# Fitting a minibinder to a bacterial metallohydrolase

A glycine sat in one helix of the binding site, where its lack of a side chain left room beside two small alanines. The site belonged to a bacterial TIGR04338 family metallohydrolase, possibly one domain of the full protein, and the binder was a helical miniprotein of 67 residues. All structures and binding effects here were computed, not measured, and may be mistaken.

Target sequence: MTTQNRDVHRSAVYRAEDQWSATLDRGGVVDFFGSVIDVPEQLRFGSLEAAQTYVDDVVAHLGVPPVRVRHRRGGTRAHFSQGEIAIPTTHGWAMRESVVLHEVAHHVCFTDRSSGAHDRYFAATMLVLADIRFGPGAALLLRTGYQAAGVPVEETV

Starting binder: ETLLEIVINNFYEEVGKEVSEEDLKKVADFIEKKTKEHPSDDAELKIAMNAVLYLFKKAGVDFSFKQ

Here is the predicted structure of the unmutated complex.
Amino acid sequence: MTTQNRDVHRSAVYRAEDQWSATLDRGGVVDFFGSVIDVPEQLRFGSLEAAQTYVDDVVAHLGVPPVRVRHRRGGTRAHFSQGEIAIPTTHGWAMRESVVLHEVAHHVCFTDRSSGAHDRYFAATMLVLADIRFGPGAALLLRTGYQAAGVPVEETV
Amino acid sequence: ETLLEIVINNFYEEVGKEVSEEDLKKVADFIEKKTKEHPSDDAELKIAMNAVLYLFKKAGVDFSFKQ
């Protein structure tokens, strides 16, 4: 999953996605000039089977090859490794829709470009997935977070 | 590119409306104040996202976070 050089945007991608994911959780109420904005809650998976079903639907919609979702032993973060999505099912944080989509973005970039880095193609893929699964508002929040964190993002069409 | 520019450009690209001078000032003041109060990379991300959400609410644009 690493490039030949460095994955220079990895930290910035995770920082932006952590804030974005927190906004998607039920407790992500935003206070701005006394305005409270209640954002809808992202999906949380109760099992690997549920996560696999979700991923199968997403990749089928995109027209990309299927990918196996498996248990990750001994880790606290989901990752894309050896052509598979590995989720540490004992950590509820890792069983969230936004975290799973991050790994789907790696699968797509690996399939299309043989890339594992958190580069501009990864970011563009995440933004497409966010739009498809959460809608344009959530995708815009992620794009804003990426740009603010210094992640290169492509202009929208 | 400043946080304000990022927020305003993203709002314009998505909604197709310019931000009123009144709302532009409110967002600029908010970003300046909060950035000084909370000078961290994580706070900047939250500040930028909050500012975008405010503008969408003011525009009356219905954003669904689920399909």

The binder's third helix covered that glycine, the target's Gly145, while its first helix ran past the target's Leu140, Thr144 and Gln147. Its second helix and its tail reached target loops. Each mutant was compared with the parent sequence, meaning the best design up to that point.

## The helical face around the target's Gly145

The first mutant combined N10H, E14Q and F63Y and was a far poorer predicted binder. In the parent's first helix, Asn10 had hydrogen-bonded to the target's Thr144 and Gln147, and Glu14 had rested on its Leu140. Phe63, in the tail, had met the target's Gly137. The mutant could not be placed reliably, so no single edit could be blamed.

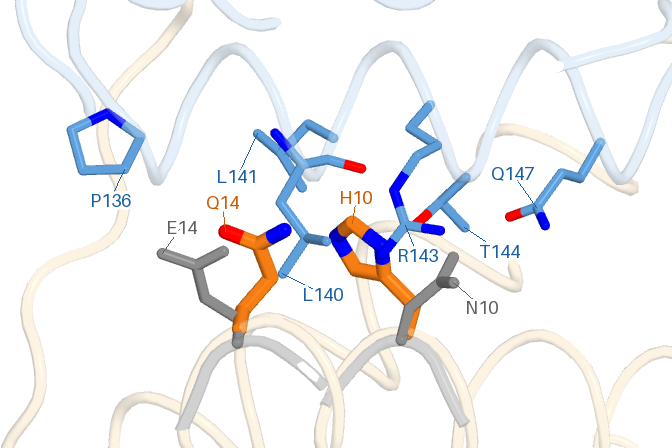
N10H and E14Q, laid onto the parent's pose near the target's Leu140, Thr144 and Gln147, with old side chains gray, new ones orange and target residues blue. Throughout, dashed lines are the polar contacts of just the one model drawn; some don't hold up in repeat predictions, and the text doesn't count them.

L45I, in the third helix, gave a far better predicted binder. Both side chains touched the target's Arg15, Ala16, Gln19, Gly145, Ala148 and Ala149. Elsewhere, the binder's Met49 gained contact with the target's Gly145, and its Phe63 with the target's Pro40. Isoleucine branches closer to the backbone than leucine, which may have seated the helix more snugly against these small residues. This mutant became the parent sequence.

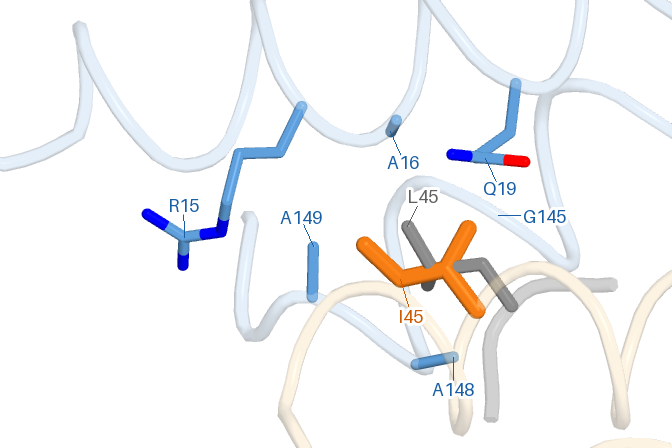
L45I among the target's Arg15, Ala16, Gln19, Gly145, Ala148 and Ala149.

With F30Y, A48L and V52L, the design was a poorer predicted binder. Tyr30 kept the second helix's contact with the target's Phe32. In the third helix, Leu48 pressed on the target's Thr144, which alanine had only grazed, and Leu52 traded that threonine for the target's Leu141. The binder's Met49 lost the target's Gly145, suggesting that the added bulk propped the helices apart.

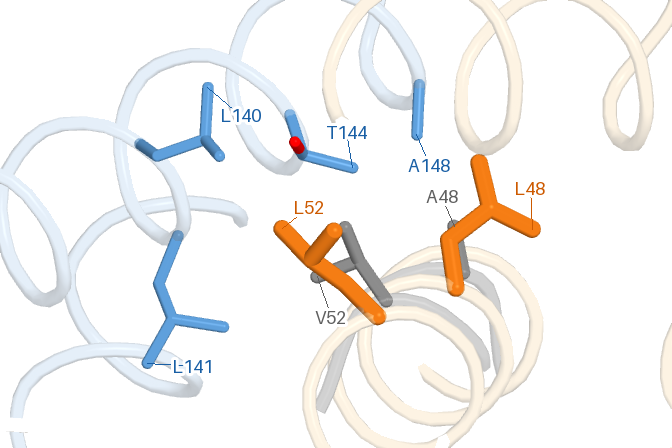
A48L and V52L beside the target's Leu140, Leu141 and Thr144.

Pairing I6T with N10S in the first helix produced a much poorer predicted binder. Both positions still reached the target's Gln147 but lost its Thr144, and Ser10 also gave up the target's Leu140. Serine can form hydrogen bonds, but it was probably too short to span both of asparagine's partners. The smaller residue at position 6 may have added to the cost.

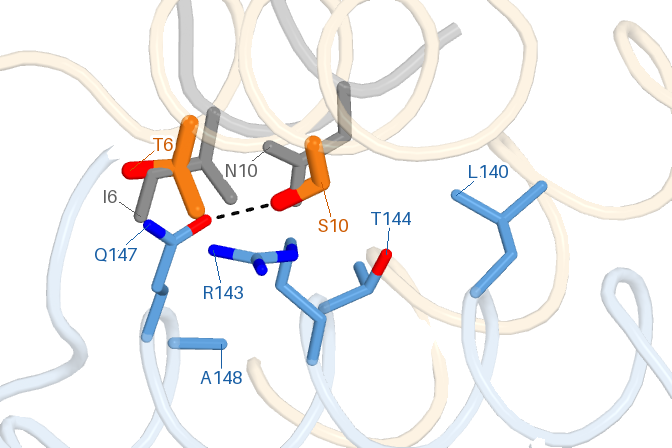
I6T and N10S opposite the target's Leu140, Thr144 and Gln147.

The mutant carrying V7S and N10L was also a far poorer predicted binder. Leu10 lay against the target's Leu140, Arg143, Thr144 and Gln147, but its hydrocarbon side chain could not replace the hydrogen bonds. Ser7 lost valine's faint touch on the target's Thr144, and other losses included the salt bridge from the binder's Asp42 to the target's Arg15. Broader packing apparently did not compensate.

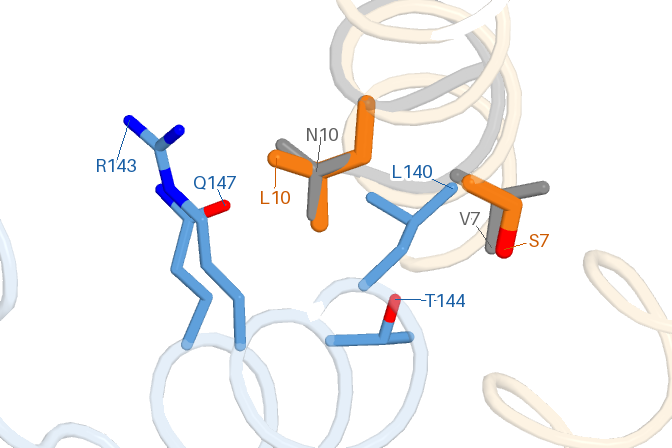
V7S and N10L near the target's Leu140, Arg143, Thr144 and Gln147.

F30Y together with D41P made a better predicted binder, and both edits were carried forward. The ring at binder position 30 shifted from the target's Phe32 to its Phe33, while position 41 only brushed the target's Arg15 before and after. These contacts explained little, though proline may have steadied the start of the third helix. Since F30Y had also appeared in a poorer mutant, its own contribution remained unclear.

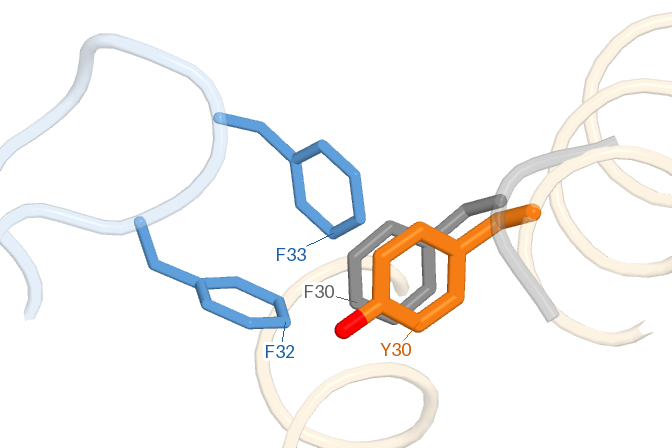
F30Y beside the target's Phe32 and Phe33.

I45H yielded a far poorer predicted binder, with no dependable bound arrangement. The binder's Ile45 had nestled against the target's Ala16, Gly145, Ala148 and Ala149. A flat, polar ring was presumably a bad match for that small nonpolar hollow.

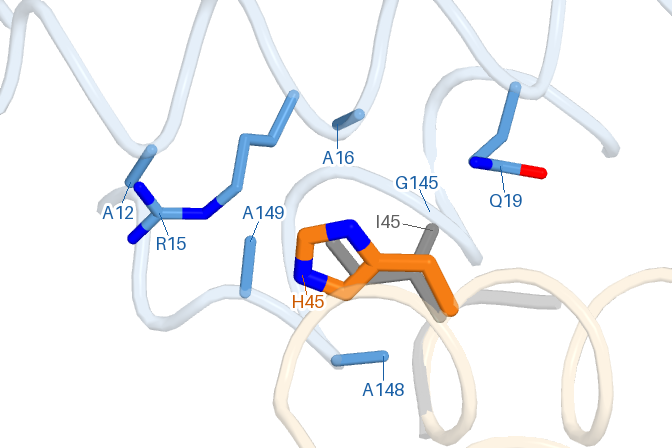
I45H amid the target's Ala16, Gln19, Gly145, Ala148 and Ala149.

## The binder's tail and the interface's polar contacts

Combining K46R, F63I and F65A gave a better predicted binder, which became the parent sequence. In the third helix, Arg46 skimmed the target's Gln19 as lysine had. In the tail, Ile63 kept the target's Val39, Pro40 and Gly137 but lost its Ala138 and Leu141, along with a backbone hydrogen bond. Ala65 gave up the ring's contacts with the target's Pro136 and Gly137. Meanwhile, the binder's Ser64 reached the target's Asp38 and Val39, and its Glu14 met the target's Pro136. A slimmer tail may have settled more comfortably, but no edit was tested alone.

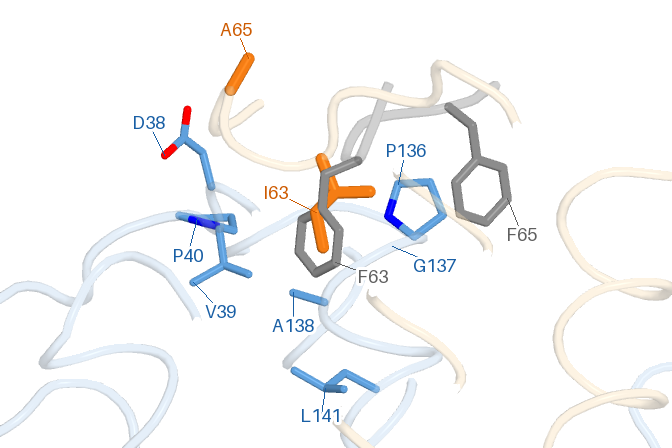
F63I and F65A near the target's Val39, Pro40, Pro136 and Gly137.

D42Y, I45D and K66W together made a far poorer predicted binder whose position on the target was uncertain. In the parent, Asp42 had paired with the target's Arg15, and Lys66 with its Glu97. The edits removed both of those binder charges and put a carboxylate at the hydrophobic position 45. Burying a charge is costly, but any of the three could have contributed.

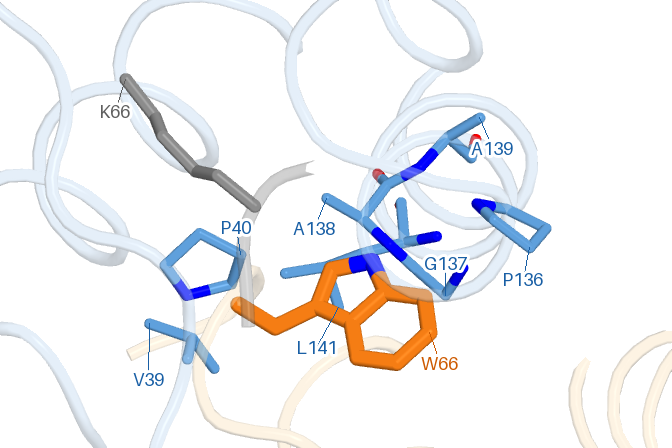
K66W, laid onto the parent's pose near the target's Val39, Pro40 and Pro136.

E14Q was neither a better nor a poorer predicted binder, so the parent sequence stayed. Glutamine leaned on the target's Pro136 and Leu140 just as glutamate had, suggesting that this first-helix contact did not need a charge.

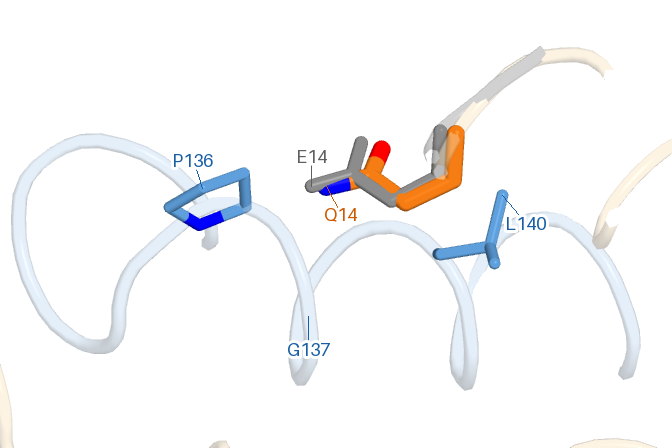
E14Q beside the target's Pro136, Gly137 and Leu140.

The edits N10Q, L53M and K66T resulted in a much poorer predicted binder. The longer Gln10 hydrogen-bonded to the target's Arg143 instead of its Thr144 and Gln147. Met53, in the third helix, kept the target's Ile37 and Leu141 but lost its Val29 and Val39. Thr66 retained only the target's Pro40, forfeiting the salt bridge to its Glu97. Each loss was a plausible cause, and a new hydrogen bond from the binder's Arg46 to the target's Gln19 did not offset them.

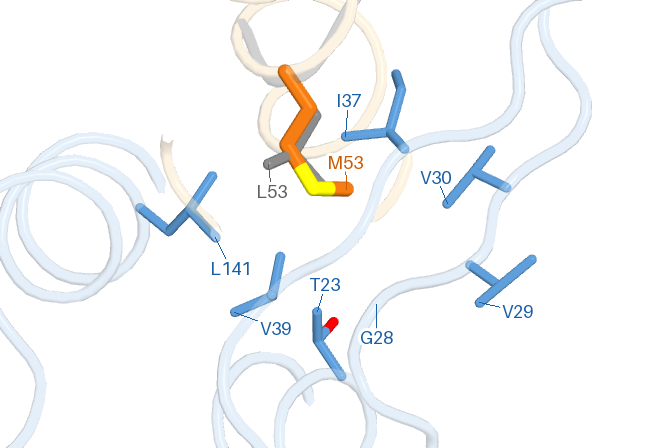
L53M among the target's Val29, Ile37, Val39 and Leu141.

A mutant with F11L, E14V and D42N was a poorer predicted binder. In the first helix, position 11 stayed at the fringe of the target's Leu140, while Val14 lost its Pro136. Neutral Asn42 could not form the salt bridge to the target's Arg15, and the binder's Lys66 also parted from the target's Glu97. Weaker charge pairing may have been part of the explanation.

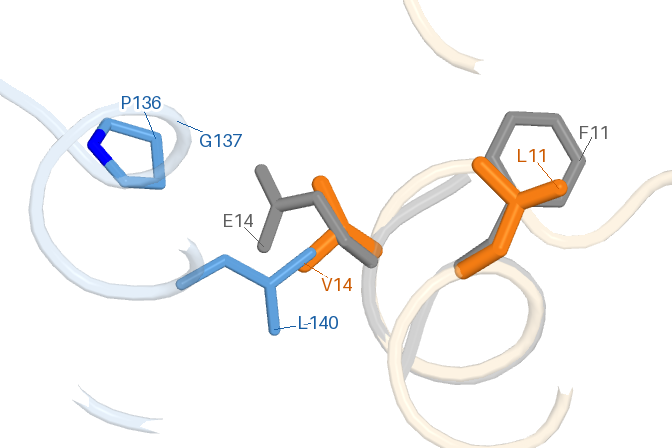
F11L and E14V near the target's Pro136 and Leu140.

## The third helix and the interface's edges

K34Q, I45V and A48S left the design about as good a predicted binder, and were not kept. Val45 held all of isoleucine's partners except the target's Arg15, which the binder's Pro41 and Asp42 now packed against. Ser48 remained marginal, and Gln34 in the second helix lost a faint contact with the target's Asp31. Valine also branches near the backbone, consistent with a preference for that shape at position 45.

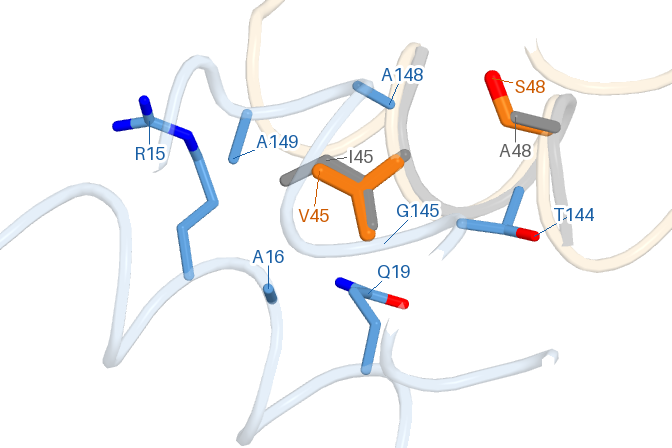
I45V and A48S facing the target's Ala16, Thr144, Gly145 and Ala148.

With N50M and Q67A, the mutant was a comparable predicted binder, and the parent sequence stood. Met50, in the third helix, exchanged a hydrogen bond to the target's Asp31 for packing against its Val29, Asp31 and Phe32, perhaps an even trade. The binder's last residue made only glancing contacts in either form.

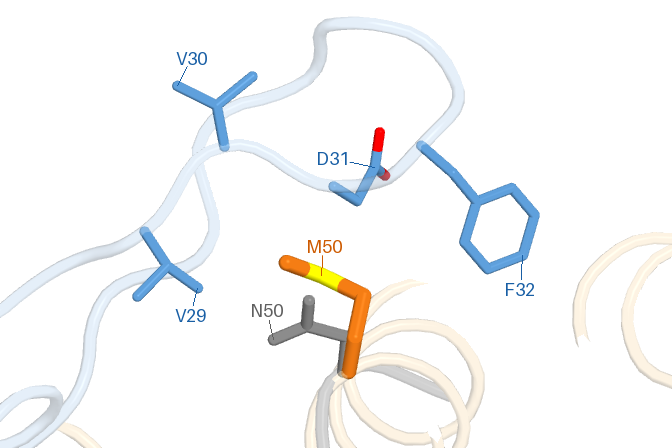
N50M beside the target's Val29, Asp31 and Phe32.

K26F, in the second helix, gave a similarly good predicted binder and was not adopted. Lysine and phenylalanine both lay against the target's Phe33. Any benefit from pairing rings may have been cancelled elsewhere, as the binder's Asp42 lost its salt bridge and its Lys66 lost the target's Pro40 and Glu41.

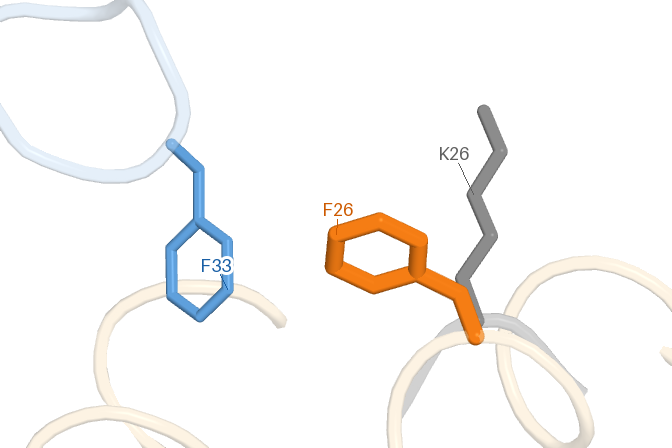
K26F next to the target's Phe33.

E14D, D42E and F56E made neither a better nor a poorer predicted binder, leaving the parent sequence in place. Asp14 and the third helix's Glu56 both kept the target's Leu140, but lost its Pro136 and Gly137, respectively. Glu42 touched the target's Arg15 without a salt bridge. The contacts did not explain why these losses were tolerated.

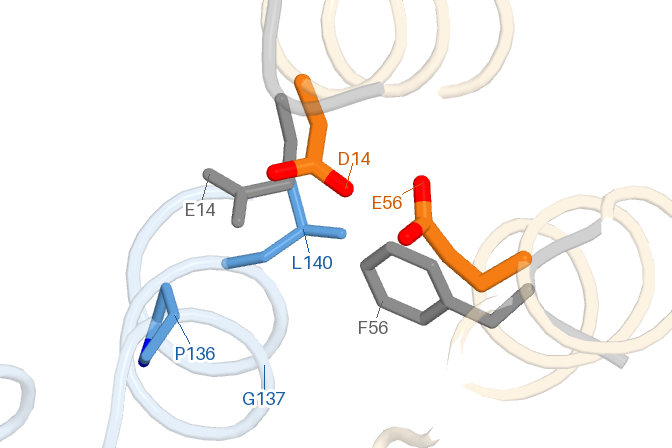
E14D and F56E near the target's Pro136, Gly137 and Leu140.

## The whole interface

The best design overall carried F30Y, D41P, L45I, K46R, F63I and F65A, and was a far better predicted binder than the start.

Final binder: ETLLEIVINNFYEEVGKEVSEEDLKKVADYIEKKTKEHPSPDAEIRIAMNAVLYLFKKAGVDISAKQ

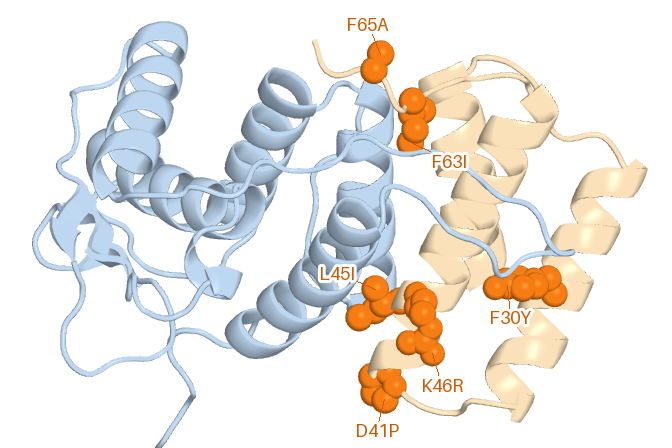
The final complex, with the target pale blue, the binder pale orange and side chains that differ from the start as orange spheres.

The predictions most clearly favored a compact, branched hydrophobic residue at binder position 45, over the target's Gly145. Isoleucine beat leucine, and valine was tolerated alongside other edits. They also favored the binder's Asn10, hydrogen-bonded to the target's Thr144 and Gln147: every mutant replacing it fared far worse, although each carried additional edits. The binder's Ile6, Met49 and Leu53 supplied the surrounding nonpolar packing, and the favored tail had smaller residues at 63 and 65, with Lys66 near the target's Glu97.

Binder positions 14, 26, 50 and 56 accepted some change, and the Asp42 salt bridge appeared dispensable. The predictions argued against histidine or a negative charge at 45, added bulk at 48 and 52 together, and any side chain at 10 that gave up asparagine's paired hydrogen bonds.